The target is a YjgF-like protein from Postia placenta.

Target sequence: MDIDVSPTRDTTRRVQYCSKWKRIGNTIYVSASVGCDMMYHQRAPTPREQMELGIANMMAAVQGAGSNKDYIAKLTMYLTRKDNHFDMMMSILAQYFGKPEDVPPWTCLGVSALPQATCFAIECICEFPGQLPPSGTATLSGRSVTSETPNQDYDA

Starting binder: MIENVRARVRRVNAPEQVADFNAFRSGERLYVIVDGRVVLRFRLIDGRFRRVLGPPDRPLEAEVL

All structures and outcomes here are computed, and none has been confirmed by experiment.

The first design changes I to F at position 33 of the binder, with no real change predicted from the starting design. On the third strand, isoleucine rests against target A60, and phenylalanine also reaches target Q63. Binder I2 meanwhile loses target I92 and Q95, so gains and losses may cancel. Isoleucine stays.

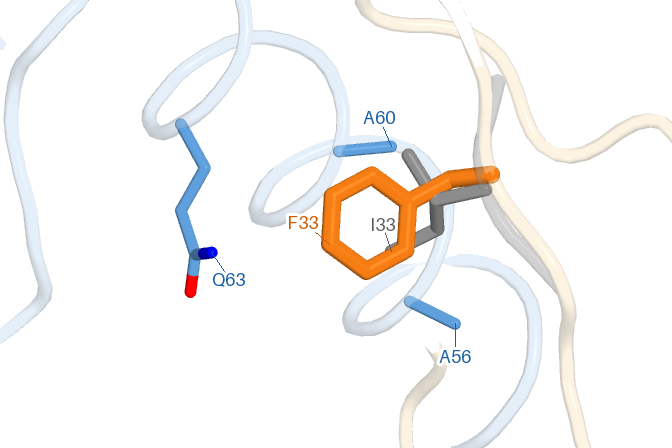
I to F at position 33, with the old side chain in gray, the new one in orange and target A56, A60 and Q63 in blue. Throughout, dashed lines are the polar contacts of just the one model drawn; the description keeps to bonds found in a majority of the models.

F to V at position 24 is expected to weaken binding greatly. On the second strand, phenylalanine covers a hydrophobic patch made of target I55, A56 and Y96. With valine, the binder cannot be placed reliably on the target. The short side chain probably cannot span the patch, and the mutation is dropped.

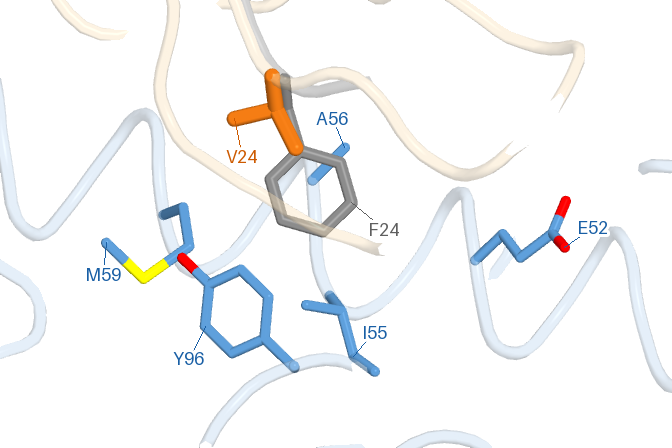
F to V at position 24, with target E52, I55, A56, M59 and Y96.

After V to I at position 34, the binder is predicted to bind tighter. This loop valine has no lasting contact with the target, whereas isoleucine, one carbon larger, reaches target V5. Binder V39 gives up its own contact with V5, binder Q17 meets target I3, and the backbone of binder L53 hydrogen-bonds to target Y40. The added hydrophobic reach is a plausible cause of the gain. This becomes the best design so far.

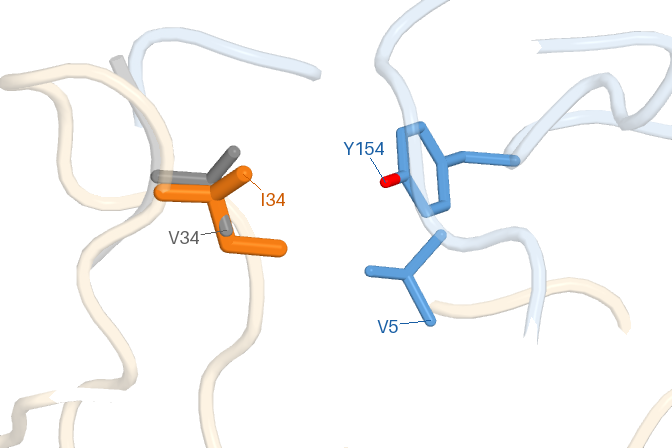
V to I at position 34, with target V5 and Y154.

Adding D to N at position 57 should make predicted binding no different. Neither side chain engages the target steadily from this loop, which may be why removing the charge matters little. The mutation is not kept.

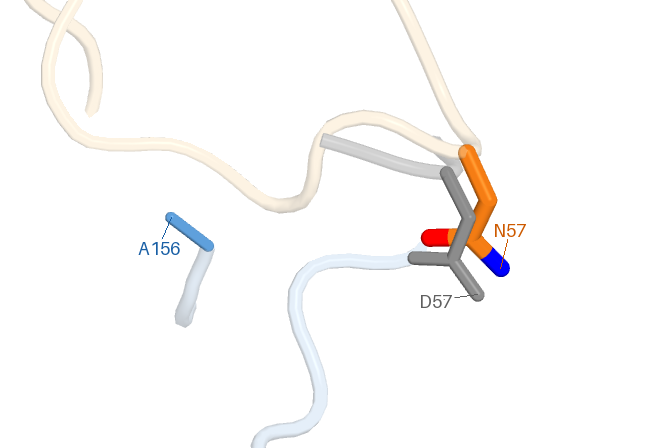
D to N at position 57, with target A156.

Taken on its own, L to D at position 40 appears to disfavor modelled binding. Leucine on the fourth strand lies against target V5, while aspartate meets target P7 instead. The binder shifts, and its F21 and V39 lose target I3 and M39, respectively. A carboxylate is probably a poor substitute beside these nonpolar residues, and leucine stays.

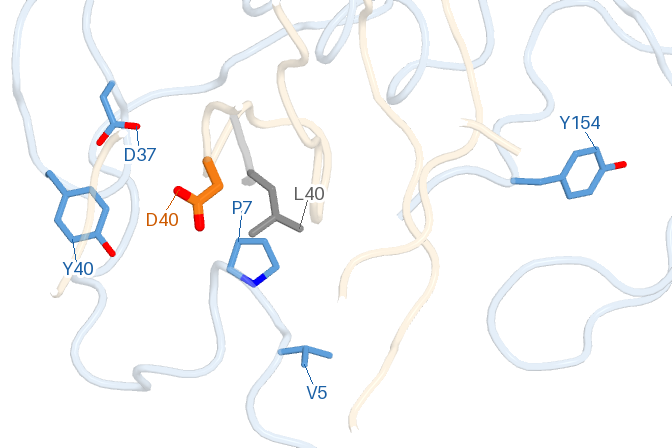
L to D at position 40, with target V5, P7, D37, Y40 and Y154.

F to Y at position 24 is a large predicted regression from the best design so far. Tyrosine touches the same target residues as phenylalanine, I55, A56 and Y96, although binder N4 no longer lies against Y96 and binder Q17 and F21 lose target I3. These changes hardly explain so large a drop. One possibility is that the hydroxyl is costly to bury in a nonpolar patch. Phenylalanine is retained.

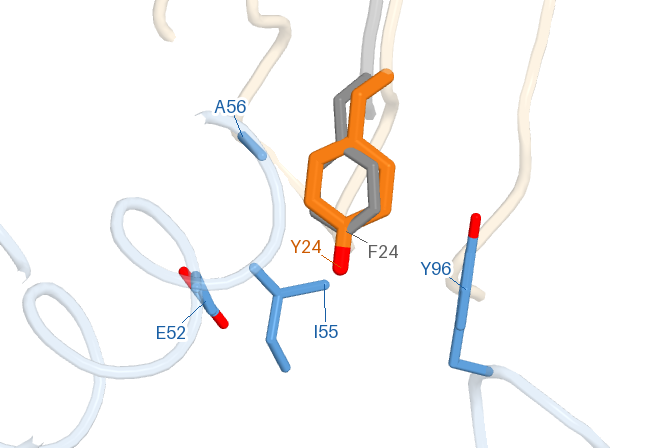
F to Y at position 24, with target E52, I55, A56 and Y96.

I to Y at position 2 is expected to weaken binding sharply. Near the binder's N terminus, isoleucine nestles against target I92, Q95 and Y96. Tyrosine trades Q95 for target E52, the binder moves, and its N4 loses both its hydrogen bond and its packing with Y96. The ring may be too bulky for this site, so the mutation is set aside.

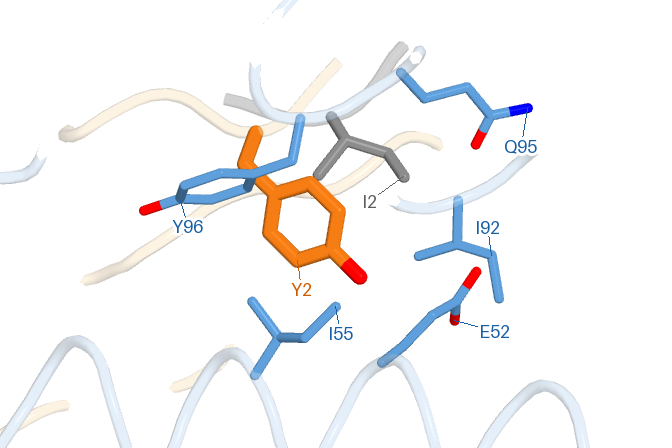
I to Y at position 2, with target E52, I55, I92, Q95 and Y96.

After L to F at position 53, the binder is predicted to bind more loosely. The loop leucine fits against target D37 and Y40, with a backbone hydrogen bond to Y40. Phenylalanine only grazes both residues and loses the bond, suggesting that a flat, rigid ring fits less well here. Leucine stays.

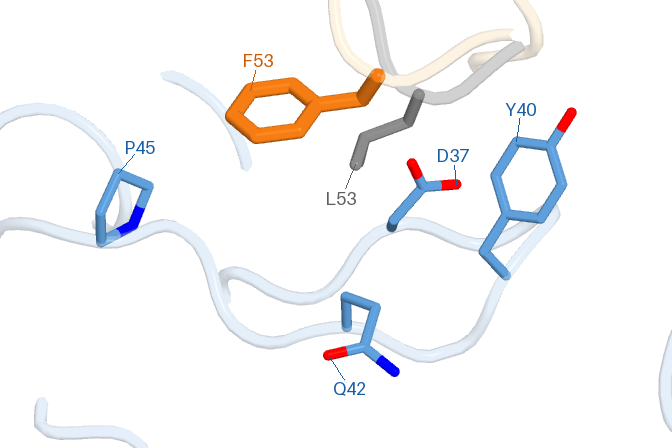
L to F at position 53, with target D37, Y40, Q42 and P45.

Adding N to D at position 22 should leave modelled binding about the same. Both side chains just brush target Q63 from the second strand. Elsewhere, target K20 gains a hydrogen bond to the backbone of binder G36 but also comes near the like charge of binder R37, effects that may offset each other. The mutation is not carried forward.

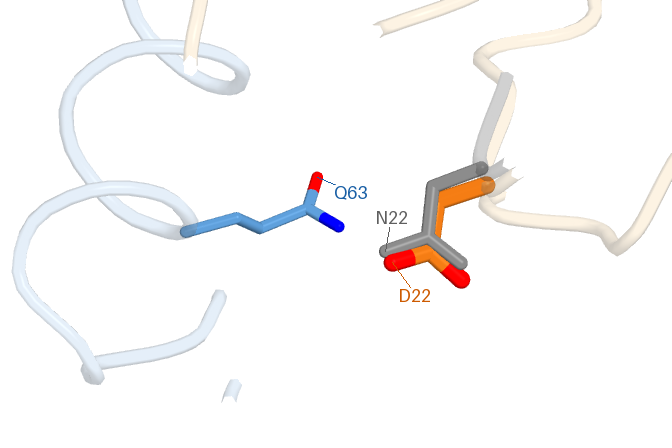
N to D at position 22, with target Q63.

By itself, Q to S at position 17 appears neutral for predicted binding. The loop glutamine leans on target I3, while the shorter serine only skims target M1, D2 and I3. Binder F21 loses I3 as well, which suggests that these contacts with the target's N terminus contribute little. Glutamine remains.

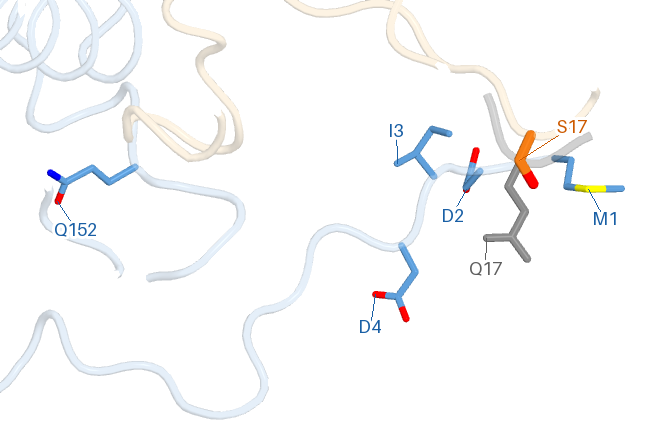
Q to S at position 17, with target M1, D2, I3, D4 and Q152.

L to M at position 40 is a predicted regression from the best design so far. Methionine keeps leucine's contact with target V5, but the binder settles differently: its I2 exchanges target I92 and Q95 for M59 and K69, and its N4 loses the hydrogen bond to target Y96. Since both aspartate and methionine fall short, leucine's branched shape may matter along with its hydrophobicity. Leucine is kept.

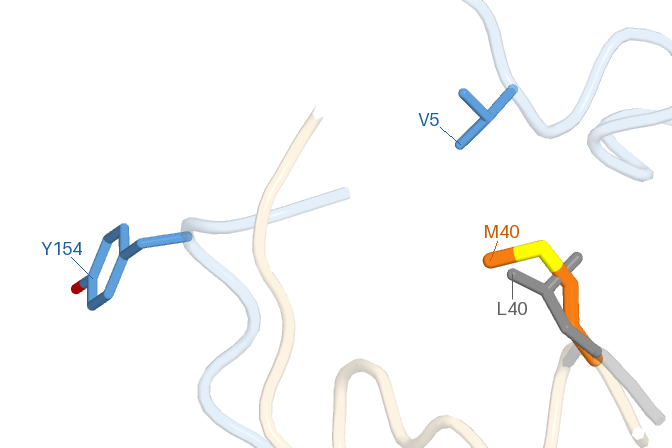
L to M at position 40, with target V5 and Y154.

R to K at position 51 is expected to leave binding as is. Arginine on the fifth strand hydrogen-bonds to target Y40 and lies against target Y154. Lysine keeps the charge but has no steady partner, and the backbone bond from binder L53 to Y40 also goes. These interactions seem dispensable, but with nothing gained the mutation is not adopted.

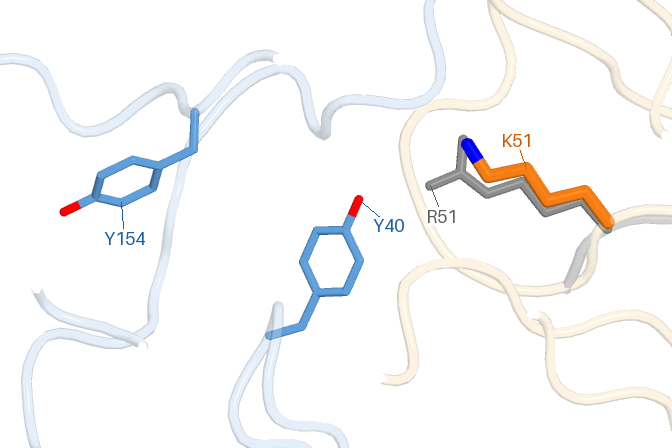
R to K at position 51, with target Y40 and Y154.

After R to Y at position 29, the binder is predicted to bind far more loosely. Arginine on the third strand runs along target E49 and forms a salt bridge with target E52. Tyrosine still touches E49 and hydrogen-bonds to it, but the salt bridge disappears and the binder shifts, taking its I2 away from target I92 and Q95. This acidic stretch of helix seems to call for a positive charge, and arginine stays.

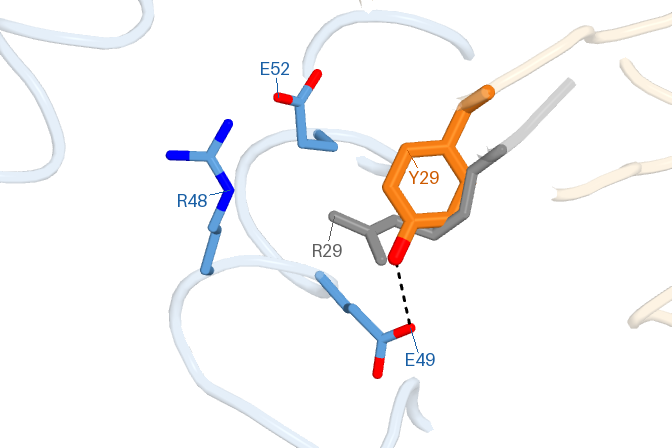
R to Y at position 29, with target R48, E49 and E52.

Introducing R to Y at position 51 should make little difference to computed binding. Tyrosine rests against target Y40, giving up arginine's hydrogen bond there and its contact with target Y154. The binder moves so that its F24 and I33 reach target M59 while its N4 leaves target Y96, apparently an even trade. The best design so far is unchanged.

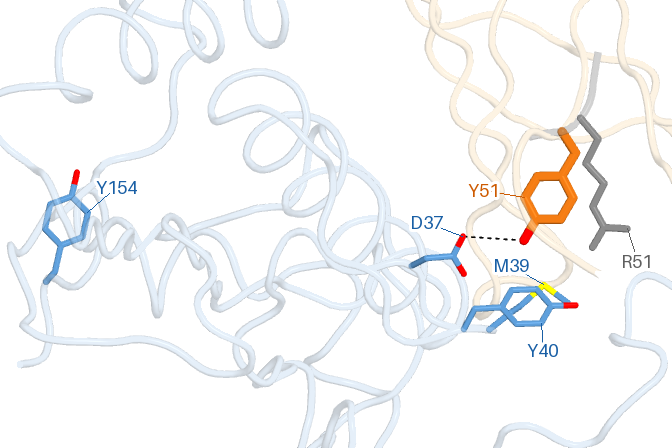
R to Y at position 51, with target D37, M39, Y40 and Y154.

Taken alone, A to D at position 19 appears neutral for modelled binding. Alanine on the second strand touches target I3, whereas aspartate hydrogen-bonds to target Q152. Binder V9 and F21 pick up target Y154, and binder R11 bonds to the backbone of target D153. Exchanging contacts at one end of the target chain for contacts at the other seems to gain nothing, and alanine stays.

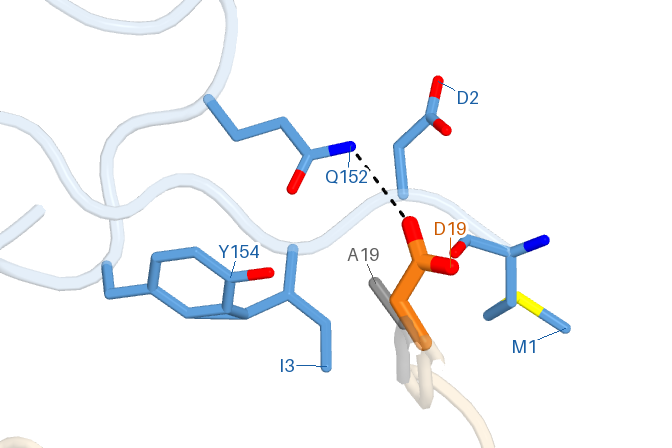
A to D at position 19, with target M1, D2, I3, Q152 and Y154.

G to N at position 36 is a large predicted improvement on the best design so far. The loop glycine makes only glancing contact with target A60, A61 and G64, while asparagine sits against target Q63 and G64. The binder repositions: its I2 backbone hydrogen-bonds to target Q95, its N4 bonds to the backbone of target Y96 instead of the side chain, and its F24 trades target I55 for E52. Target G64 has no side chain and probably leaves room for the amide, though the gain may also come from the wider rearrangement. The mutation is carried forward with isoleucine at position 34.

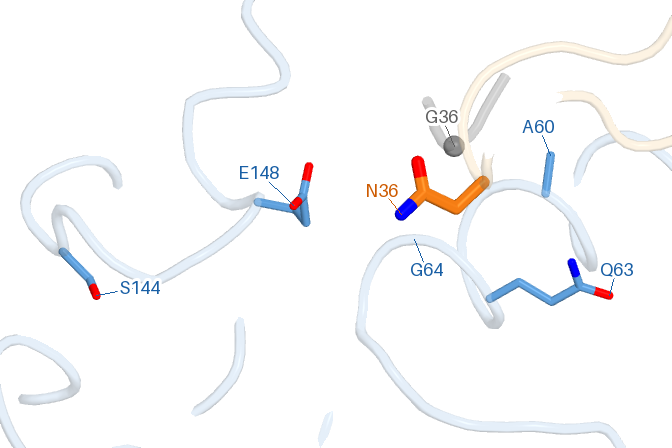
G to N at position 36, with target A60, Q63, G64, S144 and E148.

V to P at position 39 is expected to improve binding. Valine in this loop contacts target L53, A56 and N57, and proline keeps only A56 and N57. The binder adjusts, however, so that its F24 regains target I55, its I33 meets target A56 and its D35 meets target G64. Proline restricts the backbone and may hold the loop in a shape that seats its neighbors better. The mutation joins the best design so far.

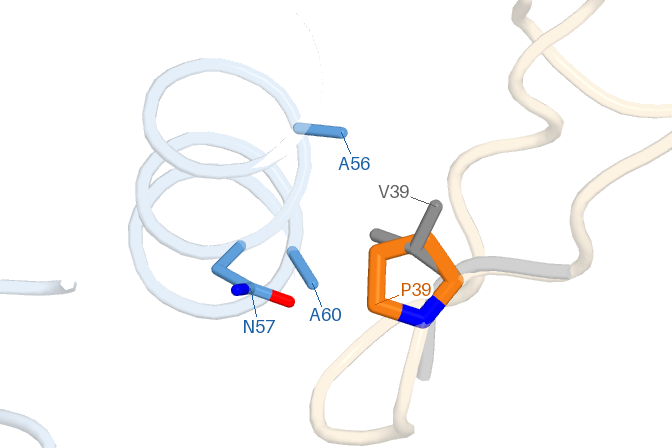
V to P at position 39, with the earlier binder laid onto the new pose and target A56, N57 and A60 drawn.

After Y to K at position 31, the binder is predicted to bind much more loosely. Tyrosine on the third strand hydrogen-bonds to target E52 and lies across E52, L53 and A56. Lysine yields no trustworthy placement of the binder, so its contacts cannot be read. Although it could in principle pair with a glutamate, it probably cannot replace the ring's broad surface and well-positioned hydroxyl. Tyrosine is retained.

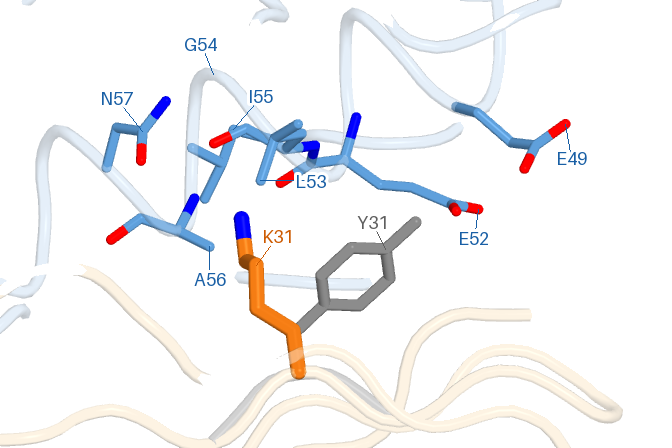
Y to K at position 31, with the variant laid onto the earlier design's pose near target E49, E52, L53, I55, A56 and N57.

The best design overall carries V to I at position 34, G to N at position 36 and V to P at position 39. Its interface is modelled with confidence, and it is predicted to bind far better than the starting binder.

Final sequence: MIENVRARVRRVNAPEQVADFNAFRSGERLYVIIDNRVPLRFRLIDGRFRRVLGPPDRPLEAEVL

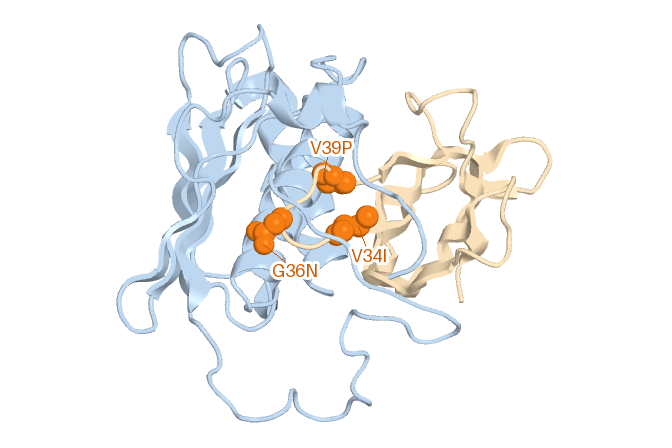
The whole final complex, with the target in pale blue, the binder in pale orange and the side chains that differ from the start as orange spheres.

The predictions favor a binder that lays aromatic side chains across the target helix around A56. Binder position 24 does best with phenylalanine, against target I55, A56 and Y96, and position 31 with tyrosine, which covers target L53 and A56 and bonds to E52. Position 29 favors a positive arginine beside target E49 and E52. In the final model, binder R41 and R43 also form salt bridges with target D37 and E49, though neither position was varied. Around this core, branched aliphatic side chains are preferred: isoleucine at position 2, against target I92, Q95 and Y96, and leucine at positions 40 and 53.

The predicted gains come from the binder loop spanning positions 34 to 39. It favors isoleucine at 34, proline at 39 and asparagine at 36, which in the final model hydrogen-bonds to target W21 and the backbone of G64. Binder I34 and L40 no longer show steady target contacts in that model, so their support comes from the earlier pose. The mutations tried at binder positions 17, 19, 22, 33, 51 and 57 make little difference. The predictions argue against shrinking or hydroxylating the ring at 24, replacing the ring at 31 with lysine, trading the charge at 29 for tyrosine, putting aspartate or methionine at 40, and placing bulky aromatics at 2 or 53.